What alkyl hydroperoxide reductase C asks of an antibody Fv

The target is alkyl hydroperoxide reductase C from Thiobacillus denitrificans: MISIGNTVPDVTCEAYLPDGRIEAVSLAHYRGKWLVLFFWPLDFTFVCPTEIRAYSDLSHDFDVSGAVLLGASVDSAHAHRAWVRQGLGAVRFPMLGDVSRALAQGFGVLAESGVAVRATFIINPEGRVVSVAANDLNVGRSARETLRLLHALQSGELTACEWQPGEAFVAAA
The starting antibody Fv, heavy chain (HC) and light chain (LC), each numbered sequentially: VH: EVKLVESGGGLVKPGGSLKLSCTASGIDSSYYPRSWVRQIPEKRLEWVASIRNKKNAYYPDSVKGRFTISRDNVRNILYLQMSSLRSEDTALYYCARSGSSDYWGQGTLVTVSS VL: DIVMTQAAFSNPVTLGTSASISCRSTKSLKSITGYNDLYWYLQKPGQSPQLLIYQALFRLSGVPDRFSSSGSGTDFTLRISRVEAEDVGVYYCAQNENYKPTFGGGTKLEIK

Co-folded model of the target and the binder:
Amino acid sequence: MISIGNTVPDVTCEAYLPDGRIEAVSLAHYRGKWLVLFFWPLDFTFVCPTEIRAYSDLSHDFDVSGAVLLGASVDSAHAHRAWVRQGLGAVRFPMLGDVSRALAQGFGVLAESGVAVRATFIINPEGRVVSVAANDLNVGRSARETLRLLHALQSGELTACEWQPGEAFVAAA
Amino acid sequence: EVKLVESGGGLVKPGGSLKLSCTASGIDSSYYPRSWVRQIPEKRLEWVASIRNKKNAYYPDSVKGRFTISRDNVRNILYLQMSSLRSEDTALYYCARSGSSDYWGQGTLVTVSS
Amino acid sequence: DIVMTQAAFSNPVTLGTSASISCRSTKSLKSITGYNDLYWYLQKPGQSPQLLIYQALFRLSGVPDRFSSSGSGTDFTLRISRVEAEDVGVYYCAQNENYKPTFGGGTKLEIK
Repeated sequence: MISIGNTVPDVTCEAYLPDGRIEAVSLAHYRGKWLVLFFWPLDFTFVCPTEIRAYSDLSHDFDVSGAVLLGASVDSAHAHRAWVRQGLGAVRFPMLGDVSRALAQGFGVLAESGVAVRATFIINPEGRVVSVAANDLNVGRSARETLRLLHALQSGELTACEWQPGEAFVAAA
Repeated sequence: EVKLVESGGGLVKPGGSLKLSCTASGIDSSYYPRSWVRQIPEKRLEWVASIRNKKNAYYPDSVKGRFTISRDNVRNILYLQMSSLRSEDTALYYCARSGSSDYWGQGTLVTVSS
Repeated sequence: DIVMTQAAFSNPVTLGTSASISCRSTKSLKSITGYNDLYWYLQKPGQSPQLLIYQALFRLSGVPDRFSSSGSGTDFTLRISRVEAEDVGVYYCAQNENYKPTFGGGTKLEIK
């Protein structure tokens, strides 16, 4: 798995966009913005829809916070479009099609099965990884927890353990 | 319940100073970008300040150098320090979350008059 | 600055019919993410503005599906199907490039 402080790989994928278009997207496009990238193993599974729905419901909060939200799996952008149209419903962030698996390999999240593990990355405006979270395939992720981590990282202040927005910061030692 | 409440408005003479405050409850807005927007009744909305974090603040030319936006993230309070006030600064001042401005207060009236 | 232009009035509408409100910007609002950085607000009489649609596409939670937005680049339209009495007010379009928003002059929607 890619380490904290490392620069994200320069990978280009086709992406299914919220306005219905399919376009090539590279991670270098998002320099200057915070980036939240999360992976799911495969389209058309029962656990992934819940996570994707949760992130989609918070797309406005990420946008207001100056962050771009991206999702990725090894399925093509065309498979993402089909999934959205056939049952997943509207998704309010770009869905990257990592067909070549270069994105999952670059982040170190490609499993031996050939799909991505469930992992979430927060990347700063310089393109460096500042947060990595991964869980077992059967455990969902909290999109709201990702948002809290983003806000803490953007503050640039020291935080106490289990800190939440609105709580005091820990003084620097 | 999401609630943004502005305070600190009032009557002030030209050249004077005033500090507006905005408290937020029921929503995590301490670390979101924030803004101030003003409106003369039945006139268009005019943006007057945004703050992304404690160091990144933005202003239109009409108020740059006279207005300062700041924030206290611990208390979840947004401020607007206004100085060298002019009659054209008379307006209802709203606080909001910046970007899409999805939450707005009810506004606090500032009147600049001799 | 990016100038946002709206007509000051729409034609008065009969309840249950459709209304359209146009907005034009002096610069393309299409961002590098593929979204358009355009926002629609309603200000009901005596109230503060409320956000209806963000990124020229997405209705905010609680906004009825009879509100929709179309357009891209510099030309945008808010459509209200089946207009109701509660839809009366002034509709603003706005952009927010680089945290420096600008607003249109507003379009007043009136019921017959």
Structures and changes in binding alike are computed here; none has been measured.

How does LC L57P alter the way the binder recognises the target? In the baseline, L57 sits in CDR-L2 and packs against the target's P18 and D19.
Result: Recognition is predicted to worsen, so the baseline stays. The model does not place P57 with confidence, leaving no new contacts to read. Proline's smaller greasy surface may be part of the reason.

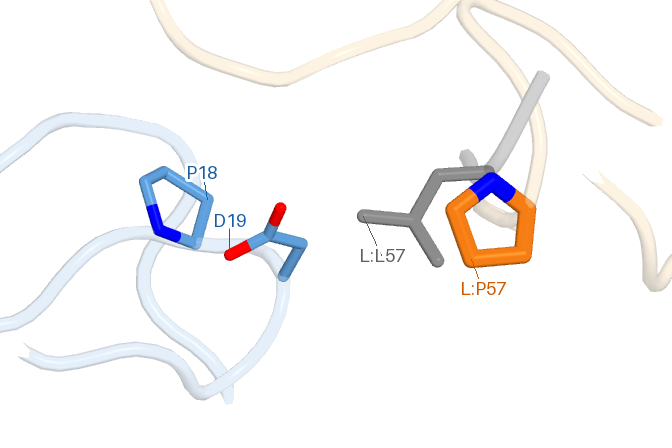
Close-up of LC L57P, with the old side chain gray, the new one orange and target residues P18 and D19 blue. Dashes in these pictures mark polar contacts in a single prediction; the text goes by what most predictions agree on, which may be fewer bonds.

Tighter or looser binding after LC L57G/F58W? L57 packs on the target's P18 and D19, and its neighbour F58 on P18 and R92.
Result: Looser, by prediction, and the baseline is kept. Neither new residue is placed reliably. Glycine has no side chain to offer P18 and D19, which probably hurts, but the two changes cannot be told apart.

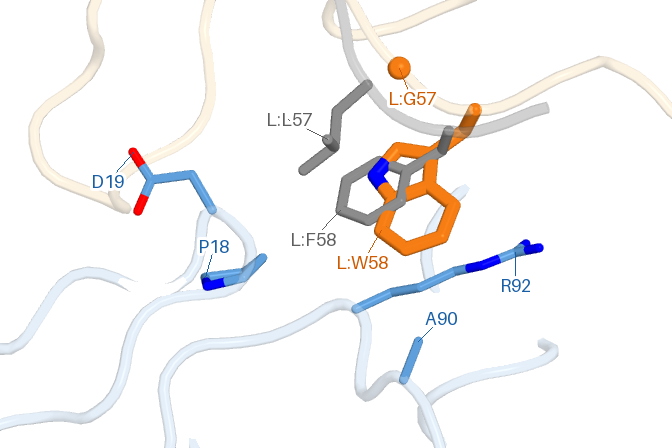
Close-up of LC L57G/F58W with target residues P18, D19, A90 and R92.

Good or bad for binding: HC S30K/Y31G with LC Y99M/P101Q? In CDR-H1, S30 has no lasting contact with the target, while Y31 packs on H151. In CDR-L3, Y99 only grazes G66 and P101 touches nothing steadily.
Result: Good, by a large predicted margin, and this design becomes the baseline. K30 now packs on G166, and the backbone of G31 hydrogen-bonds to H151. M99 and Q101 make no steady contact. Elsewhere, HC R52 gains a hydrogen bond to the backbone of S65 and HC S100 gains hydrogen bonds to D61, while HC D102 loses its contacts with H60. Lysine's greater length may help it reach G166, but the credit belongs to the four changes together.

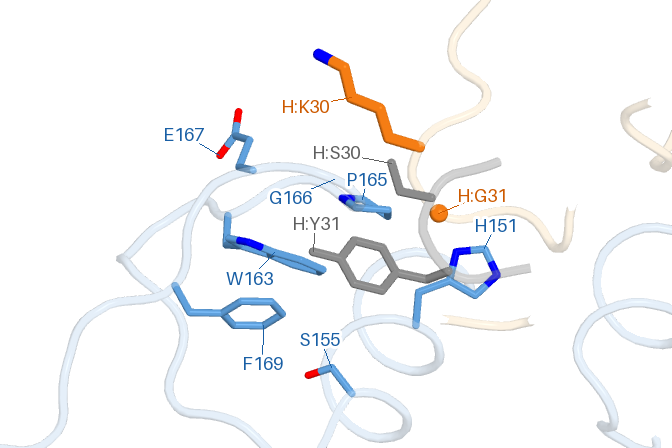
Close-up of HC S30K/Y31G with target residues H151, S155, W163, P165, G166, E167 and F169.

State how the LC I32V/N36K substitution alters the interaction between the binder and the target. Both residues are in CDR-L1: I32 packs on the target's H29, and N36 has no steady partner.
Result: The interaction is predicted to be greatly enhanced, and the design is carried forward. V32 packs on H29 and Y30. K36 lies near R21, a like charge that does not explain a gain. The whole pose shifts: HC R52 now hydrogen-bonds to and packs on Q154, and HC N53 hydrogen-bonds to the backbone of S155, while HC S100 loses its hydrogen bonds to D61 and HC P33 its packing on V64. The new polar contacts may account for the improvement, but neither change can be credited alone.

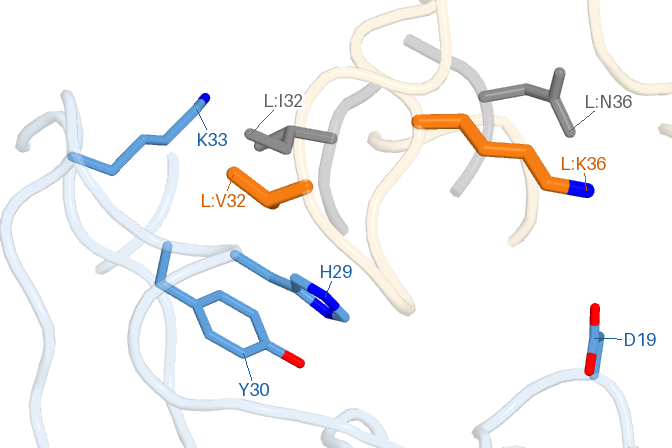
Close-up of LC I32V/N36K with target residues D19, H29, Y30 and K33.

What is the binding outcome of HC D28R/K30D with LC Y54M/Q55L? D28 has no steady contact, and K30 packs on the target's P165 and G166. Y54 hydrogen-bonds to S59, R92 and the backbone of H60, and packs on S59, H60 and D63. Q55 hydrogen-bonds to D63 and packs on it.
Result: A large reduction is predicted, and the baseline stands. None of the four new residues is placed confidently. Greasy methionine and leucine are poor substitutes for polar groups that hydrogen-bond, a likely but unproven part of the loss.

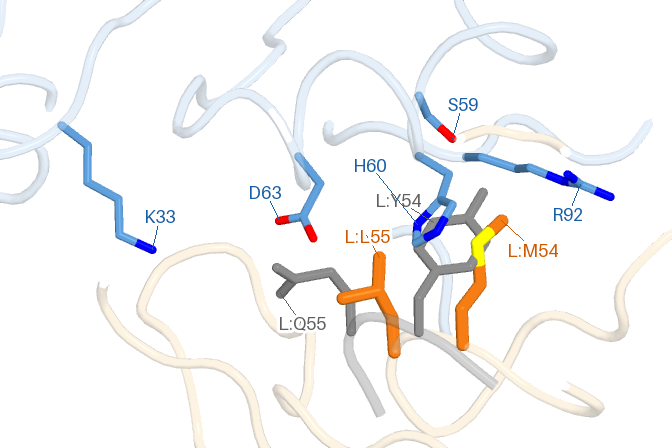
Close-up of LC Y54M/Q55L with target residues K33, S59, H60, D63 and R92.

Choose one label for LC K36Q: beneficial, detrimental or neutral. K36 sits in CDR-L1 with its positive charge close to the target's R21.
Result: Detrimental, with a large predicted loss; the baseline is unchanged. Q36 finds no steady contact. LC T33 gains packing on Y30, but HC R52 loses its contacts with S65 and Q154. Removing a like charge would normally be expected to help, so the local contacts do not explain this result.

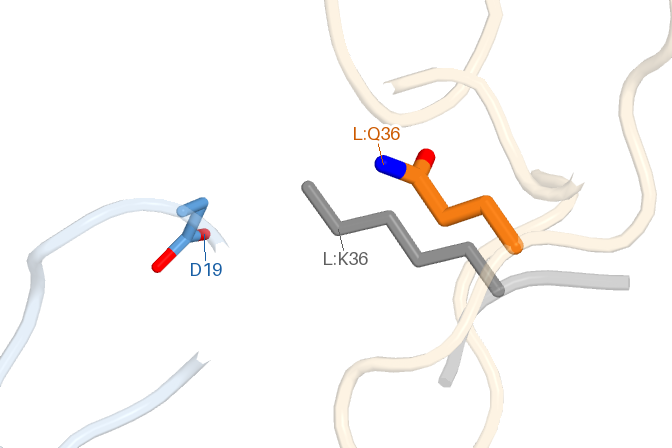
Close-up of LC K36Q with target residue D19.

How does HC Y32S with LC Y54V alter the way the binder recognises the target? HC Y32 hydrogen-bonds to D61 and packs on D61, V64 and H151. LC Y54 has the hydrogen bonds to S59, R92 and H60 already described, plus its packing.
Result: Recognition is predicted to become far worse, so the design is dropped. S32 only brushes H151, and V54 keeps just its packing on H60. The pose shifts, and HC R52 loses its hydrogen bond to Q154 and HC R97 its salt bridge with D61. Both replacements are small and lack an aromatic ring, which probably matters, though the pair cannot be separated here.

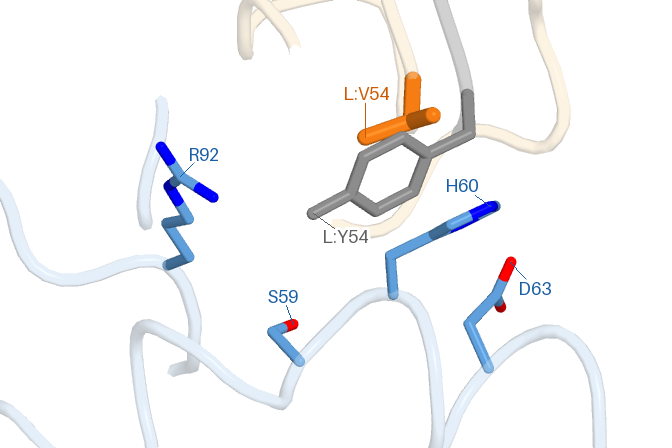
Close-up of LC Y54V with target residues S59, H60, D63 and R92.

Tighter or looser binding after HC G31Q/R52Q with LC Y35F/L60I? G31 lightly touches H151 and P165. R52 hydrogen-bonds to Q154 and the backbone of S65, and packs on Q154. Y35 packs on V68, F93 and P94 and hydrogen-bonds to the backbone of L69. L60 packs on H60.
Result: Looser, as modelled, and the baseline holds. Q31 packs on H151 and I60 stays on H60, but Q52 merely grazes S65. F35 keeps its packing and adds Y30, yet without a hydroxyl it loses the hydrogen bond to L69. The lost polar contacts are a plausible cause, shared among four changes.

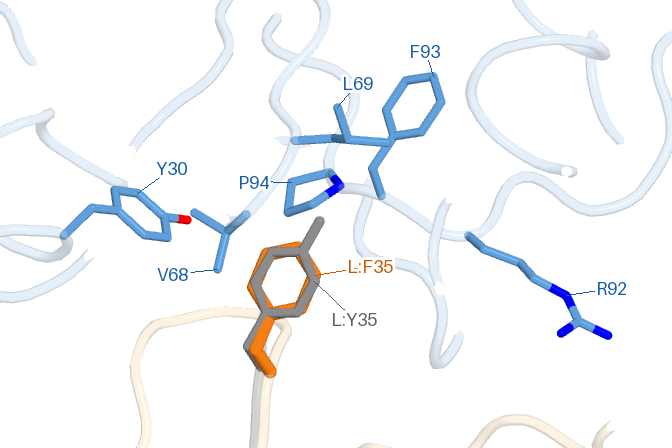
Close-up of LC Y35F with target residues Y30, V68, L69, R92, F93 and P94.

Good or bad for binding: HC R52K/S100N with LC S31G/Q55N? R52 holds S65 and Q154, S100 lightly touches H60, D63 and V64, S31 grazes H29, and Q55 hydrogen-bonds to and packs on D63.
Result: Bad, according to the prediction, and the baseline remains. N100 gains a hydrogen bond to D63 and packing on V64, and N55 keeps its hydrogen bond to D63 but not its packing. K52 and LC G31 have no steady contact. Lysine keeps arginine's positive charge, so charge alone does not seem to preserve the contacts at HC 52.

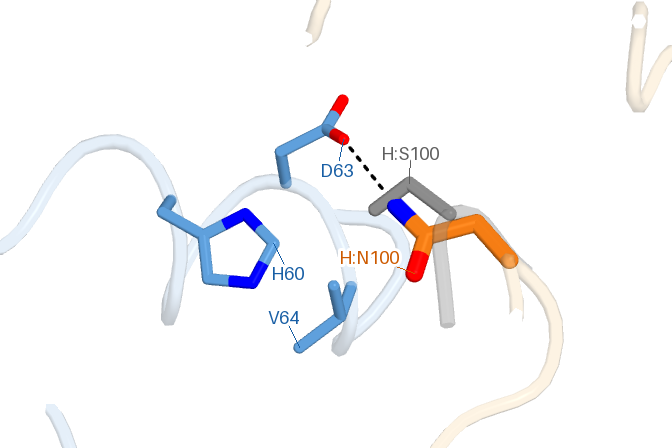
Close-up of HC S100N with target residues H60, D63 and V64.

State how HC Y32T with LC F58Y alters the interaction between the binder and the target. Y32 hydrogen-bonds to D61 and packs on D61, V64 and H151; F58 packs on P18 and R92.
Result: The interaction is predicted to be diminished, and the baseline is retained. T32 packs only on S65, while Y58 keeps the contacts of F58. HC R52 also loses its hydrogen bonds to S65 and Q154. Threonine is smaller than tyrosine and not aromatic, which may explain the lost packing at HC 32.

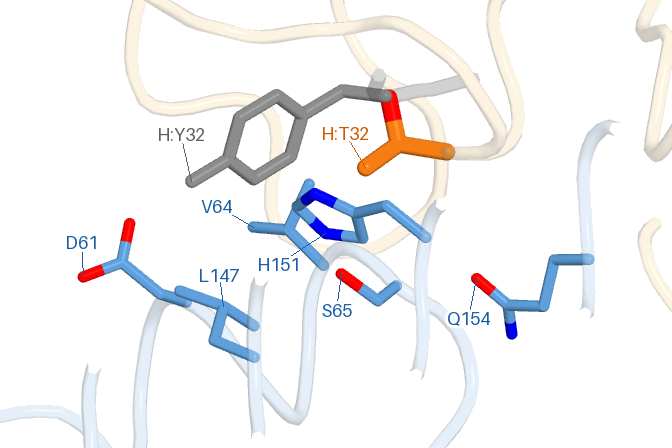
Close-up of HC Y32T with target residues D61, V64, S65, L147, H151 and Q154.

What is the binding outcome of LC Y54V on its own? Y54 hydrogen-bonds to S59, R92 and the backbone of H60, and packs on S59, H60 and D63.
Result: A large reduction is predicted, and the baseline stays. V54 packs only on H60. The pose shifts, with HC Y32 losing its packing on V64 and H151 and HC R52 its hydrogen bond to S65. Valine has neither ring nor hydroxyl, so it probably cannot replace tyrosine's mix of packing and hydrogen bonding.

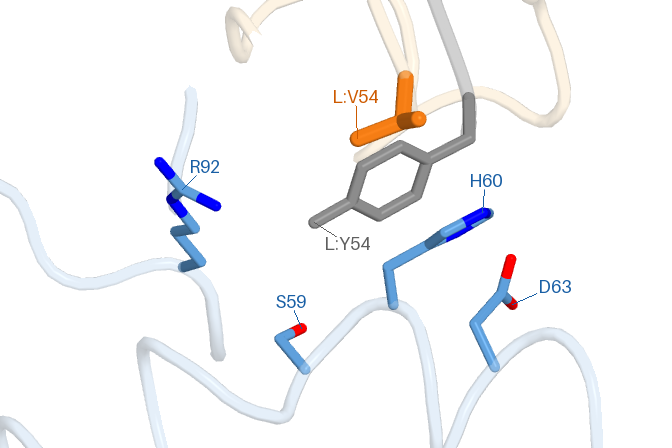
Close-up of LC Y54V with target residues S59, H60, D63 and R92.

Choose one label for HC R52Q with LC Y54D: beneficial, detrimental or neutral. R52 holds S65 and Q154; Y54 holds S59, H60, D63 and R92.
Result: Detrimental, by a large predicted margin, so nothing is carried forward. Q52 only skims Q154. D54 hydrogen-bonds to and packs on H60, but its negative charge lies close to that of D63. That repulsion may contribute, alongside the contacts lost at both positions.

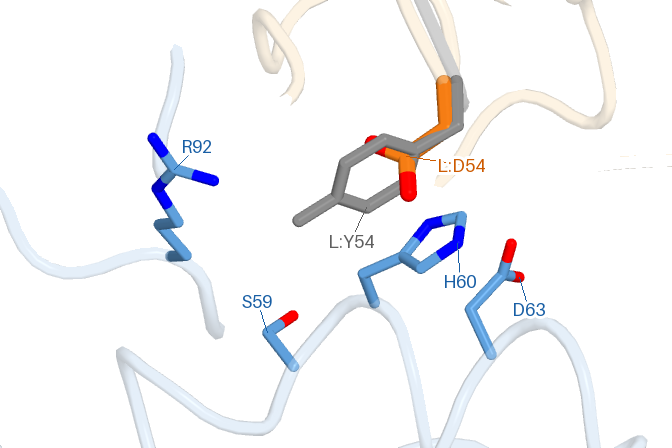
Close-up of LC Y54D with target residues S59, H60, D63 and R92.

How does HC G31A/N53T alter the way the binder recognises the target? G31 touches H151 and P165 lightly, and the side chain of N53 hydrogen-bonds to the backbone of Q154 and S155.
Result: Recognition is predicted to be about the same, and the baseline is kept. A31 packs on H151 and T53 on L158, but N53's hydrogen bonds go, as do HC R52's contacts with Q154. Gains and losses may roughly cancel.

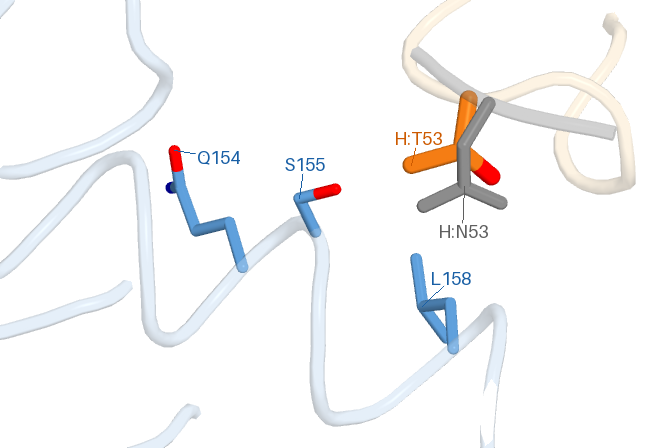
Close-up of HC N53T with target residues Q154, S155 and L158.

Tighter or looser binding after LC Y35V? Y35 packs on V68, F93 and P94 and hydrogen-bonds to the backbone of L69.
Result: Much looser, by prediction; the baseline stands. V35 makes no steady contact. It is smaller than tyrosine and has no ring or hydroxyl, which likely accounts for the loss.

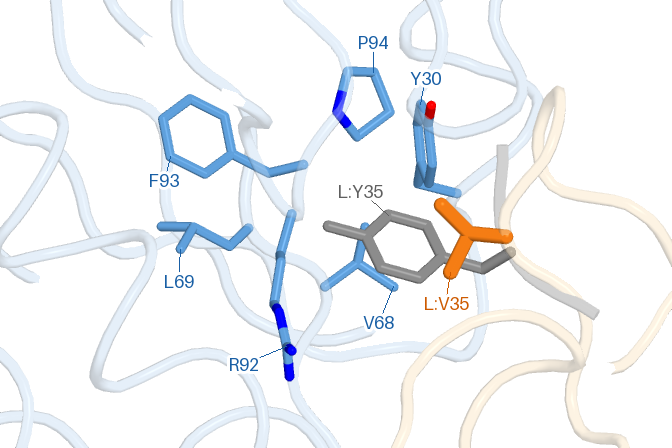
Close-up of LC Y35V with target residues Y30, V68, L69, R92, F93 and P94.

Good or bad for binding: LC T33F? T33, in CDR-L1, packs on L17 and V25, hydrogen-bonds to H29, and makes a backbone hydrogen bond to Y30.
Result: Good, with a plain predicted gain, and the design becomes the baseline. F33 packs on V25, L27, Y30, L35, V68 and L70. T33's hydrogen bonds are gone, and LC Y35 no longer packs on F93. A large aromatic ring suits these mostly greasy target residues, which probably outweighs the losses.

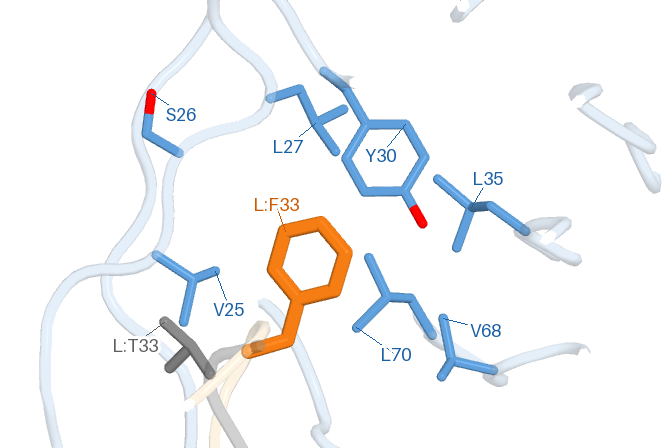
Close-up of LC T33F with target residues V25, S26, L27, Y30, L35, V68 and L70.

The best design overall combines HC S30K/Y31G with LC I32V/T33F/N36K/Y99M/P101Q, and is predicted to bind far better than the start: VH: EVKLVESGGGLVKPGGSLKLSCTASGIDSKGYPRSWVRQIPEKRLEWVASIRNKKNAYYPDSVKGRFTISRDNVRNILYLQMSSLRSEDTALYYCARSGSSDYWGQGTLVTVSS VL: DIVMTQAAFSNPVTLGTSASISCRSTKSLKSVFGYKDLYWYLQKPGQSPQLLIYQALFRLSGVPDRFSSSGSGTDFTLRISRVEAEDVGVYYCAQNENMKQTFGGGTKLEIK

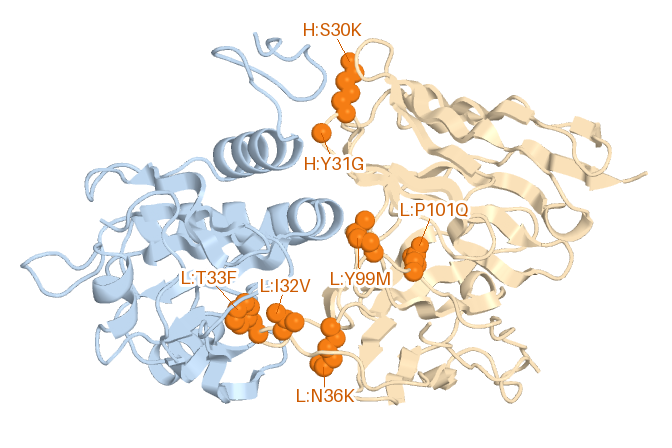
The whole final complex, with the target pale blue, the binder pale orange and the side chains that differ from the start as orange spheres.

What does this target want from a binder? The predictions favor an aromatic LC CDR-L1. Phenylalanine at 33 suits the greasy group around V25, L35, V68 and L70. Tyrosine at 35 should stay: valine alone costs a great deal, and phenylalanine fared worse within a group of changes. LC Y54 matters just as much, since it both packs and hydrogen-bonds around S59, H60 and R92; valine alone is heavily penalised, and designs with methionine or aspartate there also fall far behind. Lysine is favored over glutamine at LC 36, for reasons the contacts leave open. At LC 57, leucine is preferred to proline, and probably to glycine.

On the heavy chain, the evidence comes from combined changes and is less certain. It favors tyrosine at 32, facing D61, V64 and H151, over serine or threonine, and arginine at 52, reaching S65 and Q154, over glutamine or lysine. Lysine at 30 belongs to the favored design, and the one design with aspartate there does far worse. Positions 31 and 53 look more forgiving, as G31A/N53T changes little. Above all, avoid trading the large side chains that pack and hydrogen-bond for small ones, and avoid placing a negative charge beside D63.